# Side-chain changes in a nanobody designed against the propanediol dehydratase reactivation factor small subunit

The target is the small subunit of the propanediol dehydratase reactivation factor, and the binder is a 124-residue nanobody. Every structure and every conclusion about binding here comes from computational prediction, not measurement.

Target sequence: MSLTEMTRPAILLLADTAAKQSGWRQLLLGMEEEGIPFVINDMDQQAMPLADRAHLAASVSPLSVGIAVGTEDIAVHDPHLPAHQPLFVLTRYPSRPAEEIRRLGCNAARLVKGLPFK

Starting nanobody: QVQLQESGGGLVQAGGSLRLSCTVSGRTLSNNTMGWFRQAAGKGREFVAAMKLSNGFTYHTDSVKGRFTISKDSAKNTMYLQMNSLKPEDTAVYYCAHFVLDLSVSSNGLTINWGQGTQVTVSS

The two are predicted to dock like this:
Amino acid sequence: MSLTEMTRPAILLLADTAAKQSGWRQLLLGMEEEGIPFVINDMDQQAMPLADRAHLAASVSPLSVGIAVGTEDIAVHDPHLPAHQPLFVLTRYPSRPAEEIRRLGCNAARLVKGLPFK
Amino acid sequence: QVQLQESGGGLVQAGGSLRLSCTVSGRTLSNNTMGWFRQAAGKGREFVAAMKLSNGFTYHTDSVKGRFTISKDSAKNTMYLQMNSLKPEDTAVYYCAHFVLDLSVSSNGLTINWGQGTQVTVSS
């Protein structure tokens, strides 16, 4: 029996390989602050739209919350929403205050917990 | 390693139907998700539908809503995509995908296994 058959719920993040240097660490700190675990995978797939990537991540996640991180935008999704309509999008995140990026991570975790958004 | 074999593609007139099959050989995991993607000539690969195998929940892109149905036969390790009311816009290579999420790691825990693809051509 592998460890992956044990239920360890996590938000799944699919990150563009090119986004490594775009400064989205605060997103992770937001989820850690709220106490919700996550798994990050580099996205080596072709030009799938960001919203669709977030939707796929939500569909795969045991917590049914998915995040896609592109070079300029971040999308947070729920598998029950239409694929092209993510729940949250933070546009041009590299130029935004760190607090906005962190709050998006907090709110992704709060979506899991059913708490009011910040 | 997991191997995926698609079948059921072909040429069909607009308004027609096809059923694609994807047979999984190799390891079977209870928390897997499987899905269908498509790629039209000159375009990126597009999500079509997925199923979380543990509970049977399905997800689909809006452009196929009400026309395509994803289903499974767990005894045969086979996933299906029933495609009804086909349109020329549905013309693409359709790929089966199998997603394995390793929750024991915080990075690179997702493995995606792709099939070879099956061509669907919808004539007007």

The site spans a helix containing the target's His55, Leu56, Ser59 and Val60, the adjoining Ser61–Pro62 loop, a strand around Asn41, and a loop from Pro79 to His84. The nanobody meets it with framework residues and its binding loops, CDR1 to CDR3. Numbering runs sequentially along each chain and follows no antibody scheme. Each round mutates the best nanobody so far, called the parent.

## The CDR3 edge and its neighbors

Round 1. With threonine in place of Leu29, arginine in place of Tyr59, tyrosine in place of Asp102 and glycine in place of Ser107, predicted binding is weaker than for the parent. No reliable pose emerges. Of these residues only Tyr59 has substantial contacts, lying against the target's His55, Ser59 and Pro79, and a flexible cation may be a poor substitute for its ring.

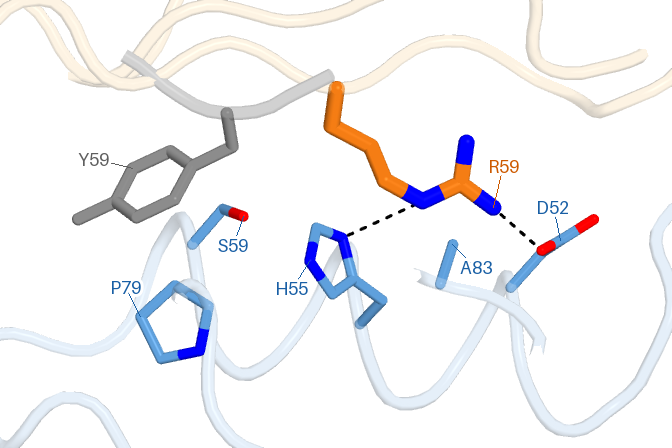
Arginine in place of Tyr59 near the target's His55, Ser59 and Pro79, with old side chains gray, new ones orange and target residues blue. Only one of the repeated predictions is pictured each time, with dashes for its possible hydrogen bonds; the description keeps to bonds found in a majority of the models.

Round 2. In the variant with alanine in place of Asp102, valine in place of Leu103 and asparagine in place of Gly109, the modelled interaction is weakened and the pose is uncertain. Valine may fall short of the target's Arg8 and Pro62, which Leu103 touches. Asparagine adds bulk where the Gly109 backbone hydrogen-bonds to the target's Asn41.

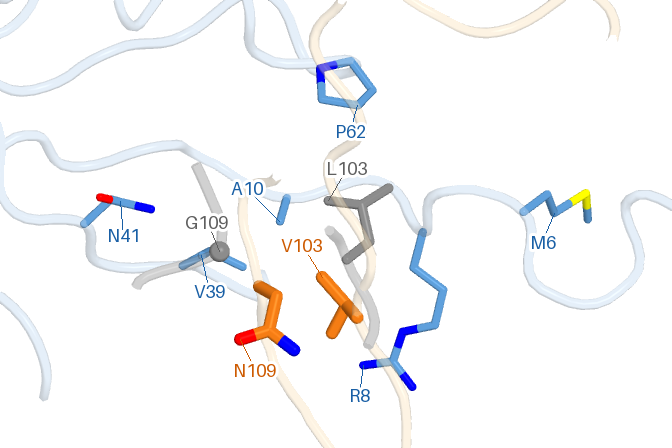
Valine in place of Leu103 and asparagine in place of Gly109, with the target's Arg8, Asn41 and Pro62.

Round 3. Arginine in place of Lys52, threonine in place of Tyr59, aspartate in place of Ser106 and threonine in place of Gly109 are evaluated together, and the prediction is unfavorable. The binder cannot be placed with confidence. In the parent, all four touch the target, including Lys52 at the Ser61 backbone and Ser106 at the Ile40 backbone, so no single cause stands out.

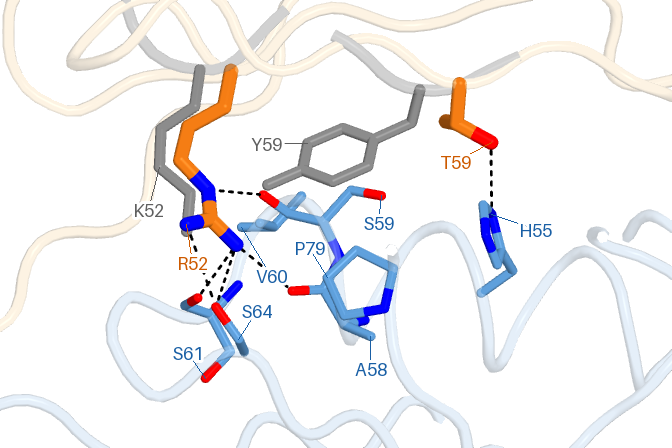
Arginine in place of Lys52 and threonine in place of Tyr59, with the target's His55, Ser59, Ser61 and Pro79.

Round 4. With methionine in place of Thr33, arginine in place of Leu101 and glutamate in place of Asp102, binding is predicted to be weaker, with no dependable pose. Thr33 and Leu101 both rest on the target's Val60, and Leu101 also meets Pro62. Putting a charge on this nonpolar patch is plausibly costly.

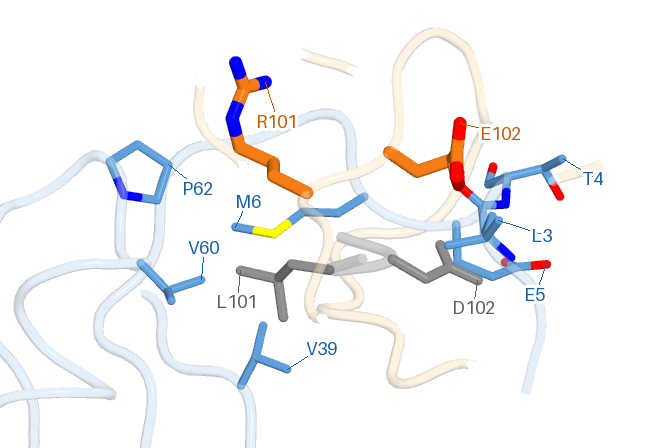
Arginine in place of Leu101 and glutamate in place of Asp102, with the target's Glu5, Val60 and Pro62.

Round 5. Aspartate in place of Ser106 and isoleucine in place of Leu110 weaken the computed interaction and leave the pose unresolved. The parent's Ser106 and Leu110 hydrogen-bond through their backbones to the target's Ile40 and Asn41, respectively. Added charge or branching near the backbone could disturb this arrangement.

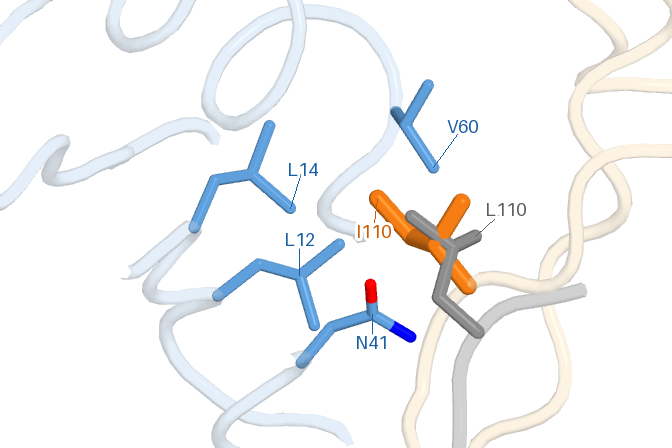
Isoleucine in place of Leu110, with the target's Leu12, Asn41 and Val60.

## CDR1 and the CDR3 loop

Round 6. For tyrosine in place of Ser30 and glutamine in place of Asn108, the computed verdict is unfavorable, and no clear pose forms. Ser30 only grazes the target's Glu5, while Asn108 pairs with the target's Ile40 through backbone atoms that glutamine shares. These contacts do not explain the loss.

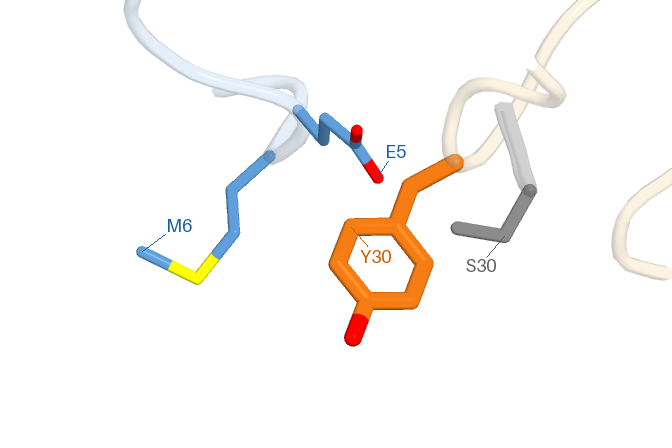
Tyrosine in place of Ser30, with the target's Glu5 and Met6.

Round 7. With isoleucine in place of Thr28, valine in place of Asp102, arginine in place of Asn108 and lysine in place of Gly109, expected binding is weaker and the placement unreliable. Thr28 and Asp102 have no stable contacts to lose. The other mutations put adjacent cations where CDR3 runs along the target's Ile40 and Asn41, not far from its Arg8, which may be unwelcome.

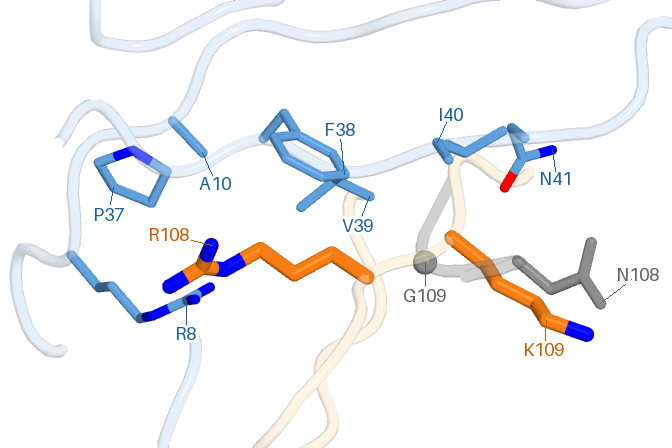
Arginine in place of Asn108 and lysine in place of Gly109, laid onto the parent's pose near the target's Arg8, Ile40 and Asn41.

Round 8. In the variant with phenylalanine in place of Leu101 and serine in place of Gly109, the predicted interaction is greatly strengthened, and this design becomes the parent. Phe101 keeps leucine's contacts with the target's Val60 and Pro62 and extends to Leu12 and Val39. Ser109 gives up the backbone hydrogen bond to the target's Asn41 and only brushes Val39. Fuller coverage of a nonpolar patch by the ring is therefore the likelier cause, although neither mutation is tested alone.

The pose also shifts. Binder Thr33 gains a hydrogen bond to the target's Val60 backbone, and framework residues Glu46 and Phe47 reach the target's Met48 and Leu56, respectively. Binder Phe37 leaves the target's Met48, Tyr59 leaves its His55, and Phe99 leaves its Leu56.

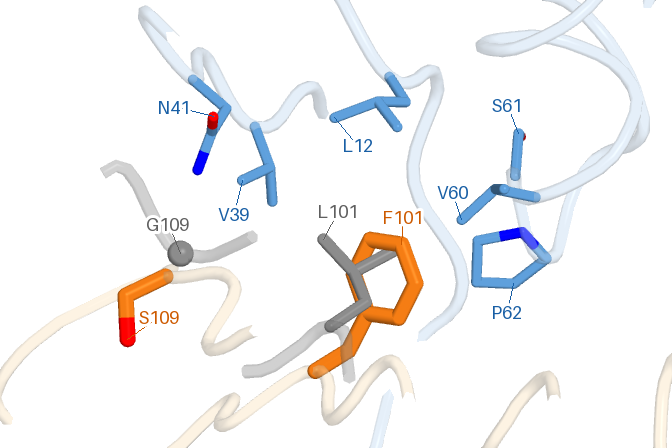
Phenylalanine in place of Leu101 and serine in place of Gly109, with the target's Leu12, Val39, Asn41, Val60 and Pro62.

Round 9. Asparagine in place of Thr33, valine in place of Ser104 and tyrosine in place of Val105 give a strongly unfavorable prediction, without a credible pose. Only Thr33 engages the target consistently, both hydrogen-bonding to Val60 and resting against it. Asparagine lacks threonine's methyl group and may be unable to do both.

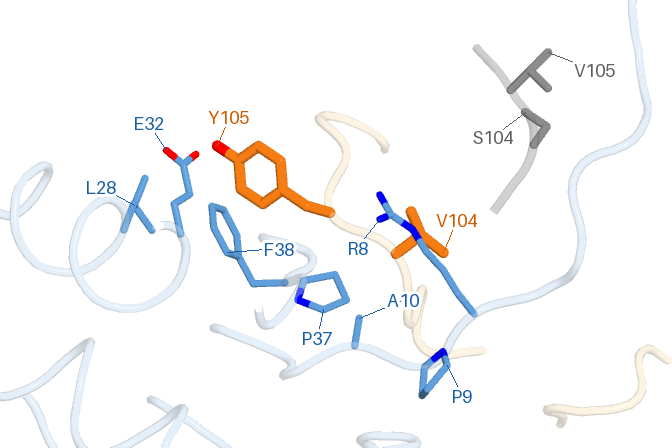
Valine in place of Ser104 and tyrosine in place of Val105, laid onto the parent's pose near the target's Arg8, Pro37 and Phe38.

## CDR2 and the flanking loops

Round 10. With valine in place of Lys52, tyrosine in place of Phe99, threonine in place of Ser109 and serine in place of Leu110, predicted binding is much weaker. The binder docks differently. Lys52 hydrogen-bonds to the target's Ser64 and the backbones of Ala58 and Ser61, whereas valine, having no side-chain donor, simply lies against Leu56 and Val60. Tyr99 moves from the target's Val60 to Met43, and Ser110 trades the target's Leu12 for Asp42. Losing these polar and nonpolar anchors together may release the original pose.

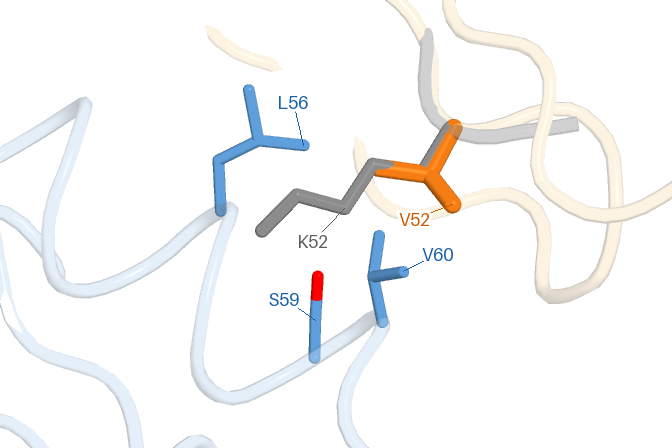
Valine in place of Lys52, with the parent laid onto the new pose near the target's Leu56, Ser59 and Val60.

Round 11. In the variant with arginine in place of Lys52 and lysine in place of Thr111, the modelled interaction is greatly weakened. Arg52 keeps the hydrogen bonds to the target's Ser61 and Ser64, loses that to Ala58 and adds contact with Pro62. Neither residue at binder position 111 finds a steady partner. Such modest differences do not account for so large a drop.

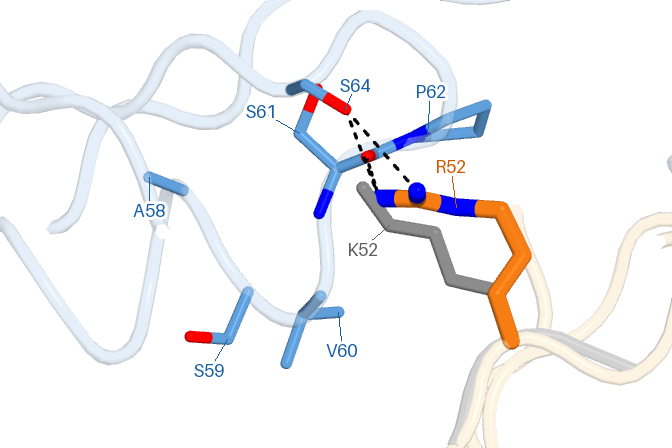
Arginine in place of Lys52, with the target's Ala58, Ser61, Pro62 and Ser64.

Round 12. Threonine in place of Asn31 and arginine in place of Lys52 are assessed together, and the prediction is strongly unfavorable. No trustworthy pose results. Asn31 merely skims the target's Thr7, and arginine can donate hydrogen bonds as lysine does, so the cause is unclear.

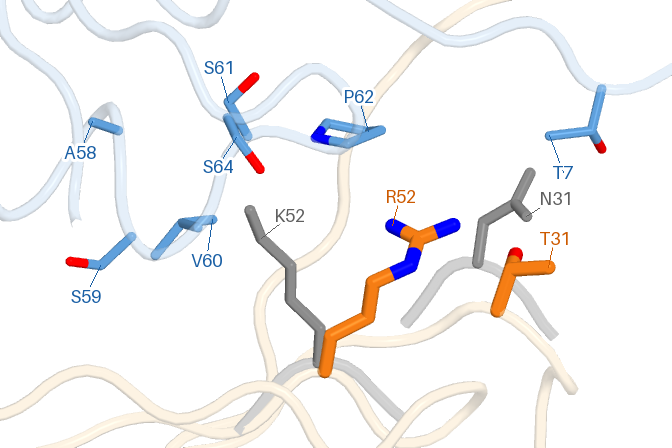
Threonine in place of Asn31 and arginine in place of Lys52, laid onto the parent's pose near the target's Thr7, Ser61 and Ser64.

Round 13. With tryptophan in place of Tyr59 and isoleucine in place of Asn108, computed binding is much weaker and the pose indeterminate. Asn108 touches the target only lightly in this parent, but Tyr59 sits against the target's Ser59, Pro79 and His80. With arginine and threonine also appearing in weaker variants, this spot may suit tyrosine's particular size and shape.

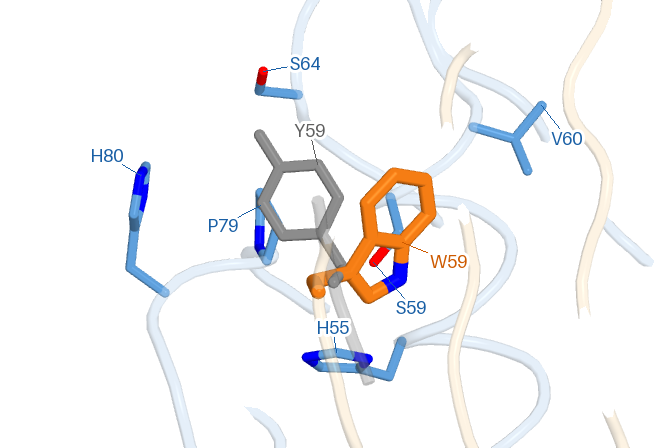
Tryptophan in place of Tyr59, with the target's Ser59, Pro79 and His80.

Round 14. Aspartate in place of Asn31, arginine in place of Asn108, asparagine in place of Ser109 and glutamate in place of Ile112 greatly weaken the predicted interaction. In an altered pose, Arg108 forms a salt bridge with the target's Asp42 and a hydrogen bond to Gln21, while Glu112 loses isoleucine's contact with the target's Met43. The new polar contacts apparently do not compensate for leaving the parent's arrangement.

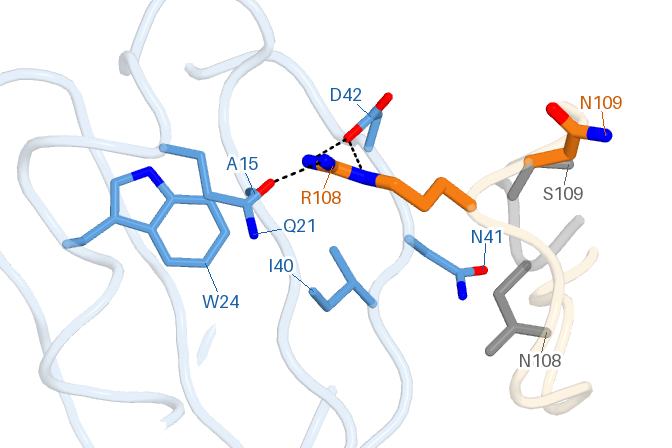
Arginine in place of Asn108 and asparagine in place of Ser109, with the parent laid onto the new pose near the target's Gln21, Asn41 and Asp42.

## The CDR3 core and surrounding positions

Round 15. For arginine in place of Lys52, alanine in place of Phe101, threonine in place of Ser104 and arginine in place of Asn108, the computed call is strongly unfavorable. The model settles on no pose. Alanine cannot span the target's Leu12, Val39, Val60 and Pro62 as the ring does, making it a likely contributor.

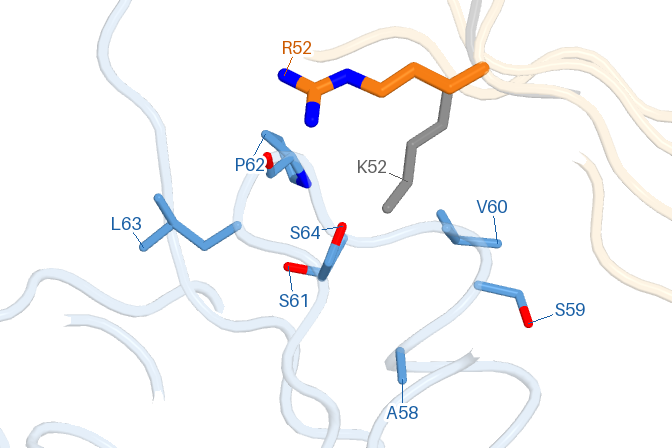
Arginine in place of Lys52, laid onto the parent's pose near the target's Ala58, Ser61 and Ser64.

Round 16. With phenylalanine in place of Leu29, arginine in place of Lys52 and valine in place of Asp102, predicted binding is stronger, and the variant becomes the parent. Phe29 reaches the target's Leu3 and Val102 grazes its Met6, where neither predecessor held a contact. Arg52 retains lysine's hydrogen bonds, adds the target's Ser59 backbone and lies against Pro62. Elsewhere, binder Ala50, Phe101 and Leu103 gain contact with the target's Ser59, Ser61 and Pro37, respectively. Arginine's broad guanidinium group suits a cluster of backbone oxygens, but its earlier showings suggest that any benefit depends on the accompanying mutations.

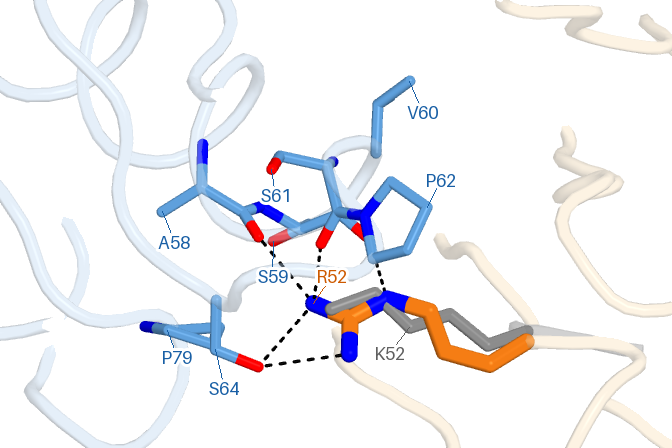
Arginine in place of Lys52, with the target's Ala58, Ser59, Ser61, Pro62 and Ser64.

Round 17. In the variant with threonine in place of Asn31, serine in place of Phe57, serine in place of Leu103 and lysine in place of Thr111, the modelled interaction is strengthened, and all four mutations are carried forward. Ser103 gives up leucine's contact with the target's Pro37, stays against Arg8 and pairs backbone to backbone with Met6. Lys111 forms a salt bridge with the target's Glu5, and Phe29 gains the target's Met1. Thr31 makes only glancing contacts, and position 57 stays out of the interface.

The gain plausibly reflects a closer hold on the target's amino terminus. Thr31 and Lys111 each appeared in a much weaker variant before, so context again seems to matter.

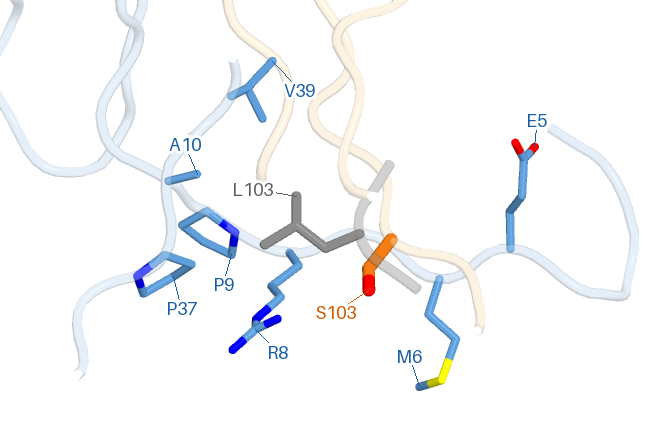
Serine in place of Leu103, with the target's Met6, Arg8 and Pro37.

Round 18. Isoleucine in place of Thr33, serine in place of Tyr59, threonine in place of Phe101 and leucine in place of Ile112 yield a strongly unfavorable prediction, with no well-defined pose. The mutations remove the hydroxyl of Thr33 beside the target's Val60 and the rings that cover its Pro79 and its Leu12–Val60 patch. Any of these losses could contribute.

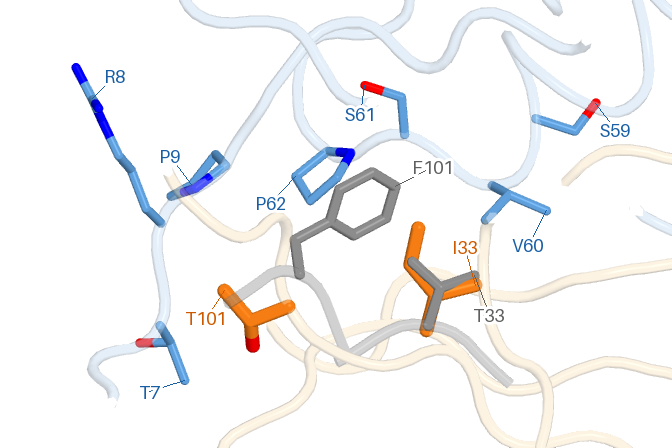
Isoleucine in place of Thr33 and threonine in place of Phe101, laid onto the parent's pose near the target's Arg8, Val60 and Pro62.

## The interface as a whole

The best design is that of round 17, which combines the mutations of rounds 8, 16 and 17. It is predicted to bind much more strongly than the starting nanobody, through a confidently modelled interface.

Final nanobody: QVQLQESGGGLVQAGGSLRLSCTVSGRTFSTNTMGWFRQAAGKGREFVAAMRLSNGSTYHTDSVKGRFTISKDSAKNTMYLQMNSLKPEDTAVYYCAHFVFVSSVSSNSLKINWGQGTQVTVSS

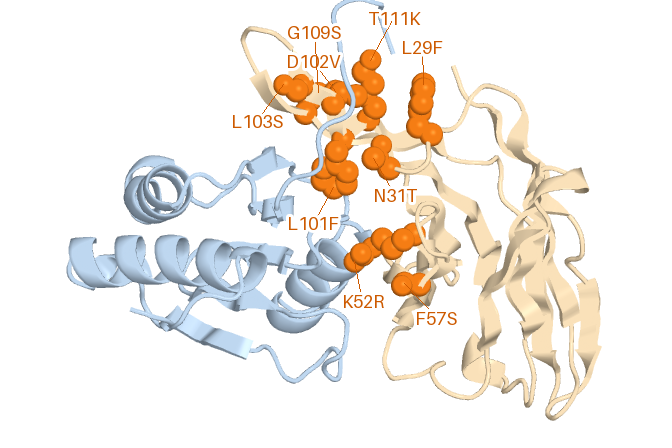
The final complex, with the target pale blue, the binder pale orange and the side chains that differ from the start as orange spheres.

The predictions favor an aromatic ring at binder position 101, covering the target's Ala10, Leu12, Val60 and Pro62. Beside it, they favor threonine at 33 for combined packing and hydrogen bonding, tyrosine at 59 against the target's Pro79 and His80, and a long, positively charged donor at 52 for the target's Ala58–Ser64 segment. Nonpolar binder residues Phe37, Phe47, Phe99, Leu110 and Ile112 cover the target's Leu12, Met43, Met48, Leu56 and Val60, while binder Asp62 hydrogen-bonds to the target's Ala83 and His84.

Along the target's amino terminus, the favored combination is Phe29, Val102, Ser103 and Lys111, supplying nonpolar contact, backbone pairing and a salt bridge to the target's Glu5. Variants with a small or charged residue at binder position 101, a replacement for Thr33 or Tyr59, or arginine at 108 all fare worse in prediction. Because every mutation comes with others, these preferences are inferences about combinations.